A binder for gastrotropin has to satisfy two kinds of chemistry at once. The site, formed by strands, helices and their connecting loops, mixes aromatic and aliphatic side chains with polar and charged groups. Covering the greasy surface is generally favorable, but burying a polar group without a partner carries a cost.

Target sequence: MAFTGKYETESEKNYDEFMKRLGLSSDRIEKGRNFKVISEIQQDGQNFTWSQHYPGGHSISNNFTIGKETEMETVGNKKFKVTVKMEGGKVVVDSANYHHTVEIVDGKLVEVSTFGGVIYERVSKKVA

Starting minibinder, 63 residues: SFKKAVEDYVFYLPGPGQDPEFMYEALKIVKESKSLEEAIELAKKRNLEDIVEFLEFIKKEYQ

Computed backbone of the complex, before any changes:
Amino acid sequence: MAFTGKYETESEKNYDEFMKRLGLSSDRIEKGRNFKVISEIQQDGQNFTWSQHYPGGHSISNNFTIGKETEMETVGNKKFKVTVKMEGGKVVVDSANYHHTVEIVDGKLVEVSTFGGVIYERVSKKVA
Amino acid sequence: SFKKAVEDYVFYLPGPGQDPEFMYEALKIVKESKSLEEAIELAKKRNLEDIVEFLEFIKKEYQ
Repeated sequence: MAFTGKYETESEKNYDEFMKRLGLSSDRIEKGRNFKVISEIQQDGQNFTWSQHYPGGHSISNNFTIGKETEMETVGNKKFKVTVKMEGGKVVVDSANYHHTVEIVDGKLVEVSTFGGVIYERVSKKVA
Repeated sequence: SFKKAVEDYVFYLPGPGQDPEFMYEALKIVKESKSLEEAIELAKKRNLEDIVEFLEFIKKEYQ
């Protein structure tokens, strides 16, 4: 149950560079800078419900089981298949060009994403 | 514009339910195109069916 909780974005590193690598315009990057995203996580053993709530009321929610291929839906109604892993207490999503890890450090949710050689970090404080 | 509409739909912060590779490829197609119709045709030529489906969804939403 280590991940169960409600978390709010507290700080970010390399947001601009990461979003630029993804190909977003300067206007969109500026609009999304310092978004307070709420991550709402329920963990029951290897089973997760992971929800993200964006400013403006937009949300996504996914259920997955560690090690089991799952169909997920991201923002923009795109569906994709992924197997989420647990390695050394970290939730790990991995593909050819994308590596994403999530862990709890001192009660905070720490997410690290790598895409195209750029490393992005988001730290979220627990708010419930 | 159609380019900003696409950005609004693919924008997300990274997470387990996110697909940065799809976002990257969708935006690349859009940058190479002068219209949504051109972007759809380019995605078809490149056999990028997920992007075709996404752009067709955007087209229906903006009619």

All the structures and binding effects here are predicted by computation, and none has been measured. Each mutant is made from and compared with the current lead, initially the starting design. Target residues are labelled as such; all others belong to the binder.

The mutant p.Pro14Tyr + p.Lys31Tyr ranks lower than the starting design and is set aside. Pro14, in the loop after helix 1, rests against target Phe18, Tyr98, Ser113 and Tyr120, with a backbone hydrogen bond to target Arg122. Tyrosine instead meets target Met19 and Tyr120, and its backbone bonds to target Tyr54. In helix 2, Tyr31 loses the lysine's hydrogen bond to the backbone of target Gly23. Either the shifted loop or that missing bond could be responsible.

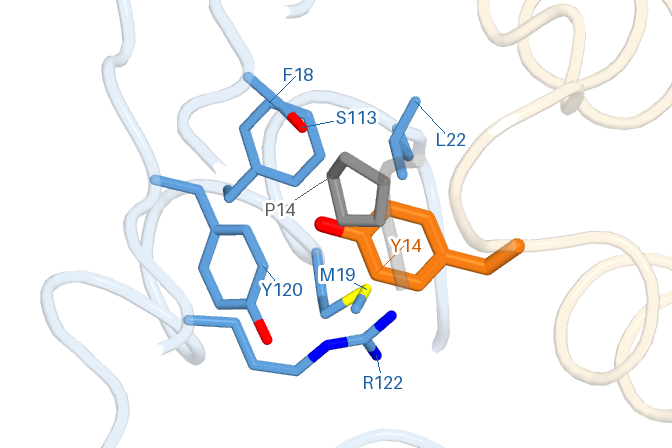
p.Pro14Tyr, with the old binder laid onto the new pose, shows the old side chain in gray, the new in orange, and target residues including Phe18, Met19 and Tyr120 in blue. Here and below, any dashes link polar atoms that lie close in one sampled model; only those that persist from model to model count as bonds in the text.

With p.Glu7Arg + p.Phe57Leu, predicted affinity is far lower. In the lead, Glu7 of helix 1 hydrogen bonds to target Ser25 and lies against target Leu24 and Arg28, while Phe57 of helix 4 touches target Asn77. The mutant cannot be placed reliably, so its contacts are unknown. Repulsion between Arg7 and target Arg28 is a reasonable guess.

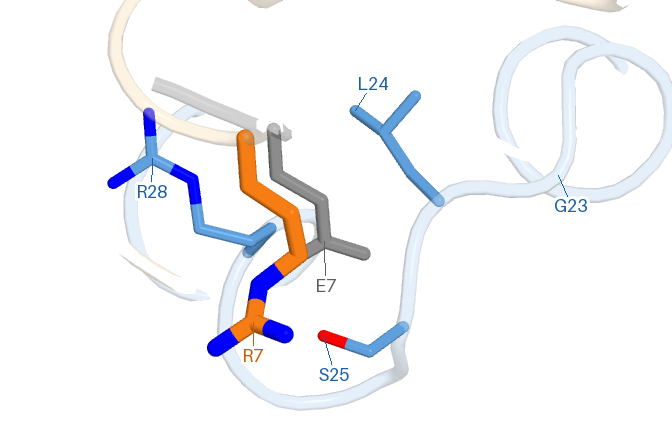
p.Glu7Arg is shown with target Leu24, Ser25 and Arg28.

The pair p.Gln18Gly + p.Phe57Tyr is predicted to strengthen binding and becomes the current lead. Loop residue 18 gives up hydrogen bonds to target Gln52 and Thr74, while Tyr57 covers target Gly76 as well as Asn77. Pro14 now meets target Ile60, Thr74 and Phe80, and Leu13 loses some packing. Glycine may let the loop settle differently, or tyrosine may supply the gain; the two are not separated.

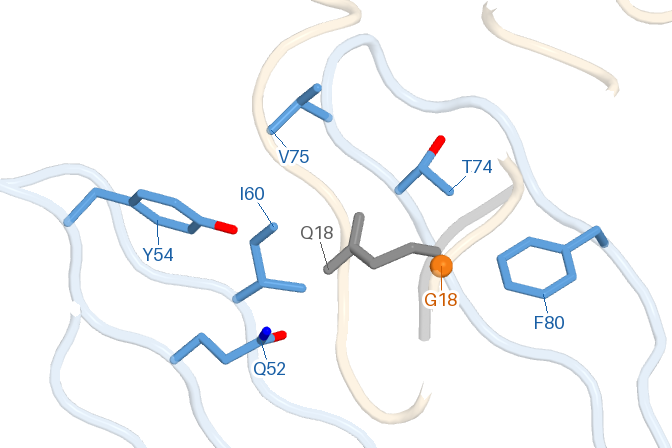
p.Gln18Gly appears near target Gln52, Thr74 and Phe80.

Combining p.Pro16Ile + p.Asp50Glu is expected to hurt. In the loop, Ile16 keeps proline's contacts with target Trp50 and Phe64 but exchanges target Val84 and Val91 for Met72, His100 and Val102. Glu50 in helix 4 turns simple contact with target Lys78 into a salt bridge. These attractive features may be outweighed by losses elsewhere, including the Leu13 backbone bond to target Tyr54.

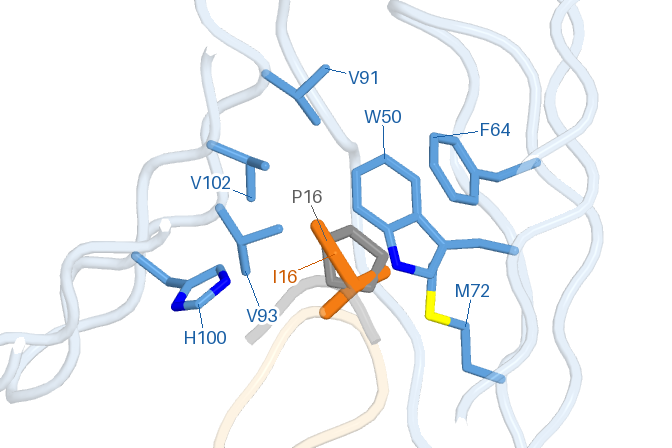
p.Pro16Ile is drawn among target Trp50, Phe64, Met72 and His100.

For p.Pro16Ile + p.Lys31Ser, predicted affinity is lower. Ile16 reaches target Met72 at the expense of target Val84 and Val91, and Pro14 leaves target Ile60, Thr74 and Phe80. Ser31 has no stable partner, probably being too short to reach the backbone of target Gly23 as lysine does.

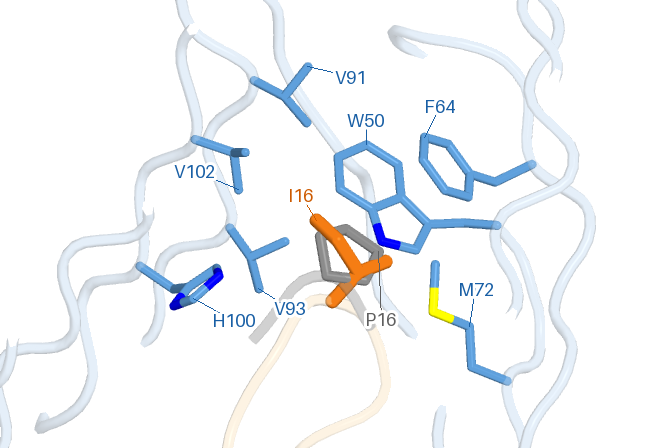
Target Trp50, Phe64 and Met72 are shown around p.Pro16Ile.

The mutant p.Pro14Phe + p.Tyr57Ile ranks far lower. Residue 14 moves from target Ile60, Thr74 and Phe80 to the target's helical Phe18, Met19 and Leu22, and nearby backbone bonds to target Tyr54 and Gln52 disappear. Ile57 only grazes target Gly76 and loses target Asn77. As with tyrosine earlier, an aromatic ring at 14 may displace the loop, though both cases include a second mutation.

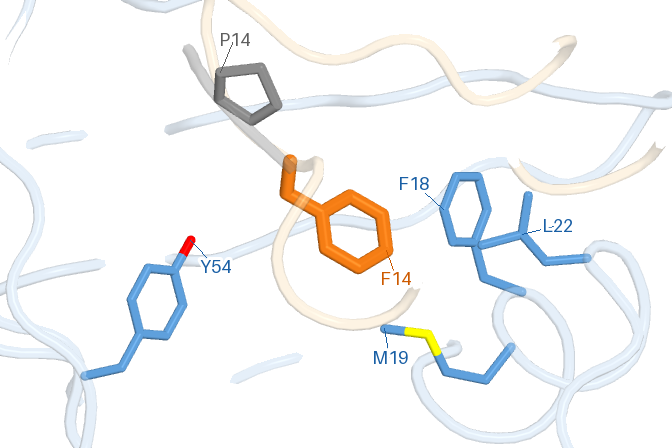
p.Pro14Phe, with the old binder overlaid on the new pose, is shown beside target Phe18, Met19 and Leu22.

Introducing p.Glu21Asp + p.Phe54Ile is predicted to diminish binding. In helix 2, the shorter Asp21 still hydrogen bonds to target Ser95 and Asn97, but lacks glutamate's bonds to the backbone of target Asn97 and Tyr98 and its packing against target Tyr98 and Phe115. In helix 4, Ile54 loses the ring's contact with target Gly76. Reduced reach could matter at either position.

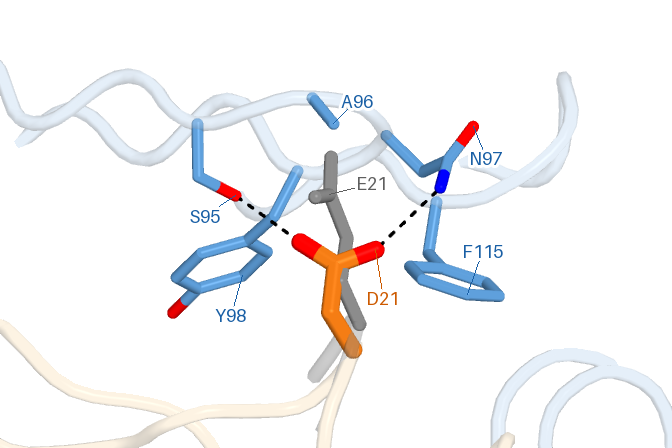
p.Glu21Asp is pictured with target Ser95, Asn97 and Tyr98.

The combination p.Asp19Glu + p.Tyr57Lys is expected to hurt. Loop residue 19 keeps its charge and stays against target Phe80, yet its salt bridge to target Lys78 is gone. Lys57 merely brushes target Asn77, where tyrosine covers target Gly76 too. A flat ring plausibly suits the exposed backbone around a glycine better than a flexible chain does.

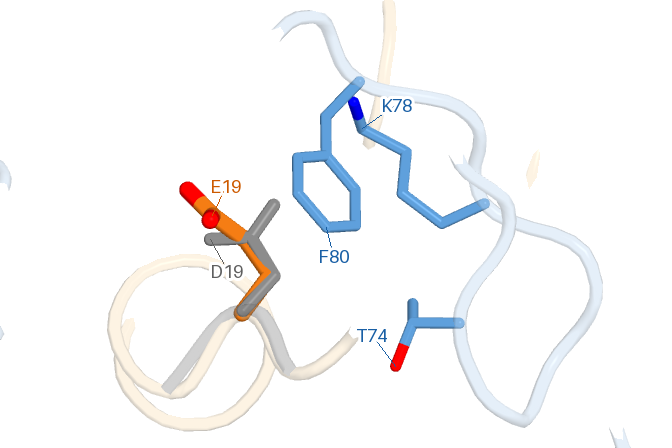
p.Asp19Glu appears with target Thr74, Lys78 and Phe80.

On its own, p.Pro16Ile is predicted to weaken binding, so the lead still carries only Gly18 and Tyr57 as changes. Isoleucine again holds target Trp50 and Phe64 and trades target Val84 and Val91 for Met72, while Pro14 loses target Ile60, Thr74 and Phe80. In this sequence context, proline's restricted backbone may help position the neighboring loop residues.

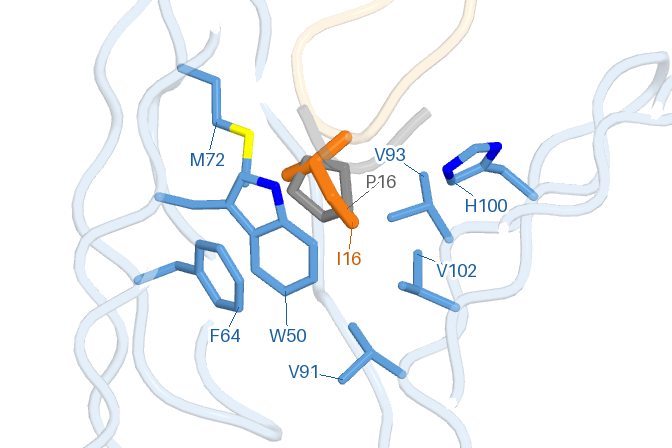
p.Pro16Ile is seen alongside target Trp50, Phe64, Met72 and Val91.

The single mutation p.Glu7Gln ranks far lower. Glutamine preserves the hydrogen bonds to target Ser25 and the contact with target Leu24, but no longer lies against target Arg28; the packing of Pro14 also changes. Since the two side chains are nearly the same shape, the likely explanation is loss of negative charge beside that arginine, which also fits the Arg7 result.

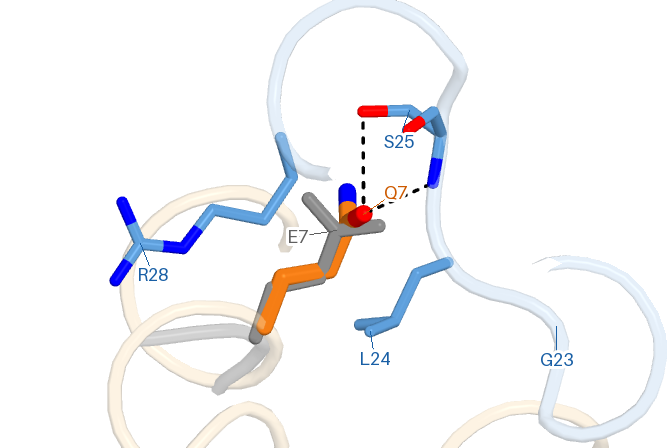
Target Leu24, Ser25 and Arg28 are drawn beside p.Glu7Gln.

The single mutation p.Leu13Gln is predicted to boost binding and is carried forward. At the end of helix 1, residue 13 keeps its backbone bond to target Tyr54 and adds one to target Gln52, which Gly15 relinquishes. A polar side chain may suit this partly polar neighborhood, but that exchange of backbone bonds does not clearly explain the gain.

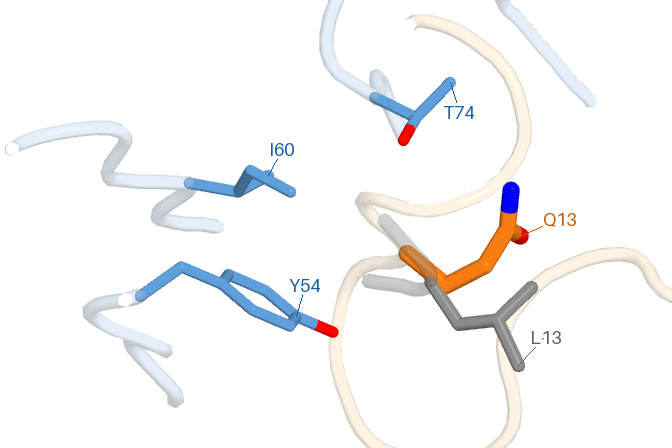
p.Leu13Gln is shown near target Tyr54, Ile60 and Thr74.

With p.Asp19Val + p.Leu27Ile, predicted affinity is essentially unchanged, and the current lead stays. Val19 gives up both the salt bridge to target Lys78 and contact with target Phe80. Ile27 in helix 2 sits against target Gly23 and Leu24 just as leucine does. The salt bridge therefore looks dispensable, unless isoleucine compensates in a way the contacts do not reveal.

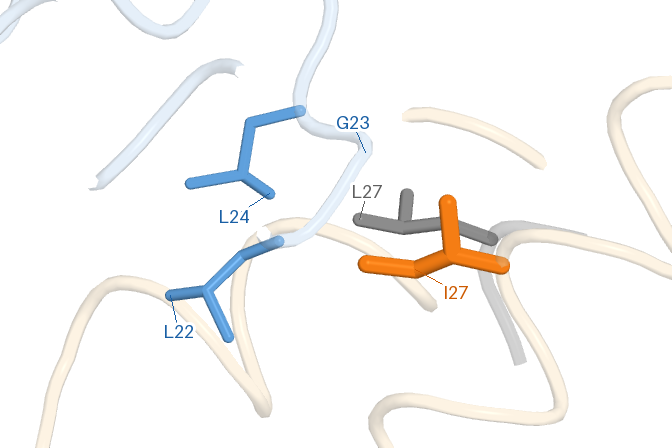
p.Leu27Ile is drawn with target Leu22, Gly23 and Leu24.

The mutant p.Pro16Ile + p.Tyr24Phe ranks higher and becomes the current lead. Ile16 retains target Trp50 and Phe64 and swaps target Val84, Val91 and Val93 for Met72, His100 and Val102. Phe24 in helix 2 keeps tyrosine's partners, target Leu22 and Phe115. Helix 1 gains contacts too: Tyr9 with target His58, and Val10 with target Leu22 and Leu24.

Ile16 alone ranks lower in the earlier Leu13 background, so context may matter. Gln13 might accommodate it, or removing the hydroxyl at 24 might suit those greasy neighbors enough to pay for it. Neither mutation can be credited individually.

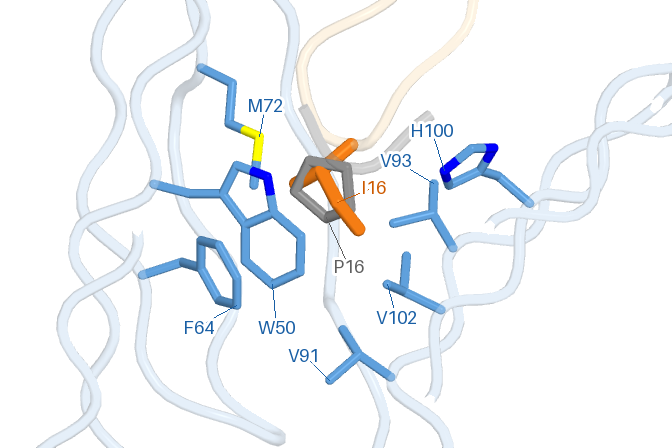
p.Pro16Ile appears among target Trp50, Phe64, Met72, His100 and Val102.

Making p.Glu7Val + p.Asp50Trp is predicted to weaken binding greatly. Val7 touches target Leu24 and Arg28 but loses the hydrogen bonds to target Ser25, and the neighboring salt bridge from Asp8 to target Arg28 breaks. Trp50 lies against target Lys78, as aspartate does. Given the Gln7 result, removal of the acid at 7 is the stronger suspect.

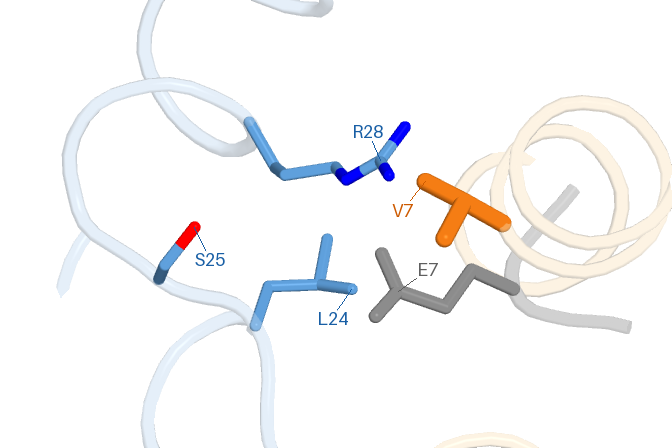
p.Glu7Val is pictured beside target Leu24, Ser25 and Arg28.

Predicted affinity is lower for p.Pro20Met + p.Asp50Trp. Met20 adds target Leu22 to proline's contacts with target Tyr98 and Phe115, and Trp50 stays against target Lys78. These contacts offer no clear reason for the drop. Proline may be useful for starting helix 2, or an acid may be preferable next to the target lysine.

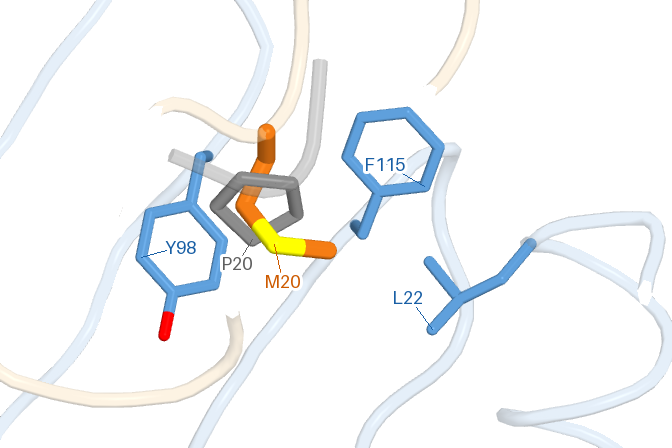
p.Pro20Met is shown with target Leu22, Tyr98 and Phe115.

The pair p.Gln13Tyr + p.Tyr57Ile is expected to hurt severely. In the current lead, Gln13 rests on target Thr74 and hydrogen bonds to the backbone of target Val75. Tyr13 instead sits against target Phe35, Val37 and Tyr54, while Tyr9 and Val10 lose packing. Ile57 holds neither target Gly76 nor Asn77. Both a displaced helix 1 and the missing ring at 57 could contribute.

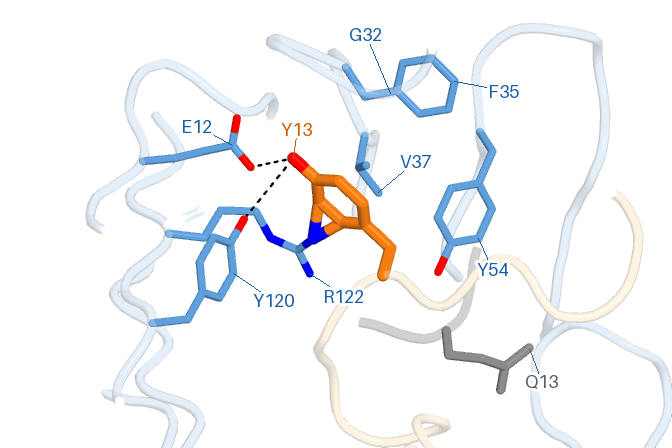
p.Gln13Tyr, with the old binder superimposed on the new pose, appears near target Phe35, Val37 and Tyr54.

With p.Gln13Gly + p.Ile16Pro, the design ranks far lower and the lead is retained. Gly13 makes only glancing contacts and loses the bond to target Val75. Pro16 keeps target Trp50 and Phe64 but not Met72, His100 or Val102, and Val10 leaves target Leu22 and Leu24. Glycine may loosen the end of helix 1, although its effect cannot be separated from proline's.

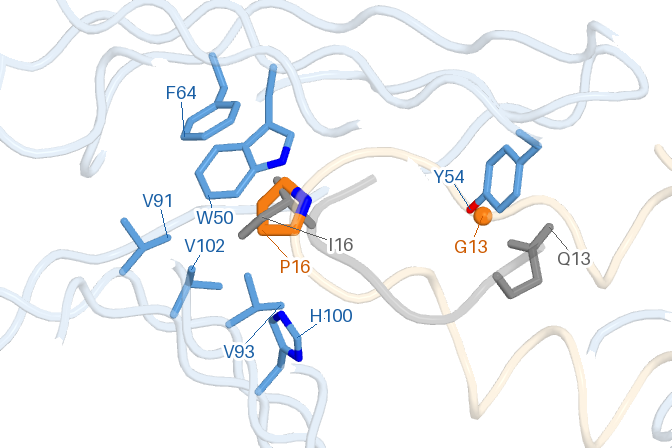
p.Gln13Gly + p.Ile16Pro is drawn with target Trp50, Tyr54, Phe64 and His100.

The best design overall is p.Leu13Gln + p.Pro16Ile + p.Gln18Gly + p.Tyr24Phe + p.Phe57Tyr. It ranks far higher than the start, and its interface is modelled with confidence.

Final sequence: SFKKAVEDYVFYQPGIGGDPEFMFEALKIVKESKSLEEAIELAKKRNLEDIVEFLEYIKKEYQ

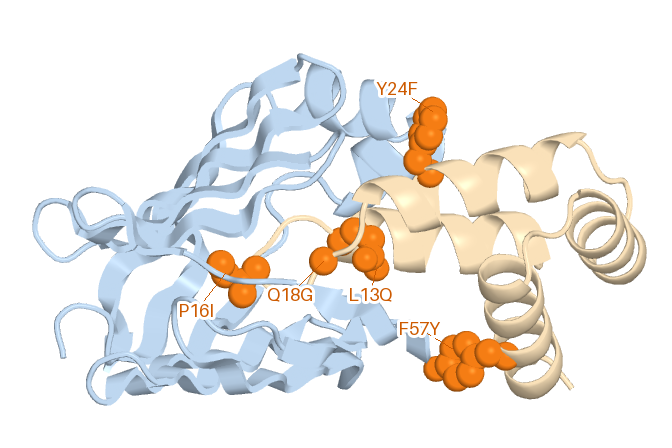
The whole final complex shows the target in pale blue and the binder in pale orange, with side chains that differ from the start as orange spheres.

The predictions favor a binder with glutamate at 7, beside target Ser25 and Arg28, where even the matching amide is very costly. Along the same helix, Asp8 pairs with target Arg28 and Phe11 covers target Tyr15, Met19, Leu24 and Phe35, though neither is tested by mutation. At 13, glutamine is preferred over leucine. The favored loop combines Pro14, Gly18 and a hydrophobic residue at 16 against target Trp50 and Phe64, with isoleucine coming out ahead only alongside Gln13 and Phe24. Aromatic rings at 54 and 57 cover target Gly76, while Glu21 and Lys31 supply hydrogen bonds to target loops.

The clearest thing to avoid is removing the charge at 7. Paired mutations also argue against aromatics at 13 or 14, glycine at 13, and nonaromatic residues at 57. A salt bridge to target Lys78 appears to be a lower priority, and extra contacts at one residue are not expected to help reliably when they displace the rest of the loop.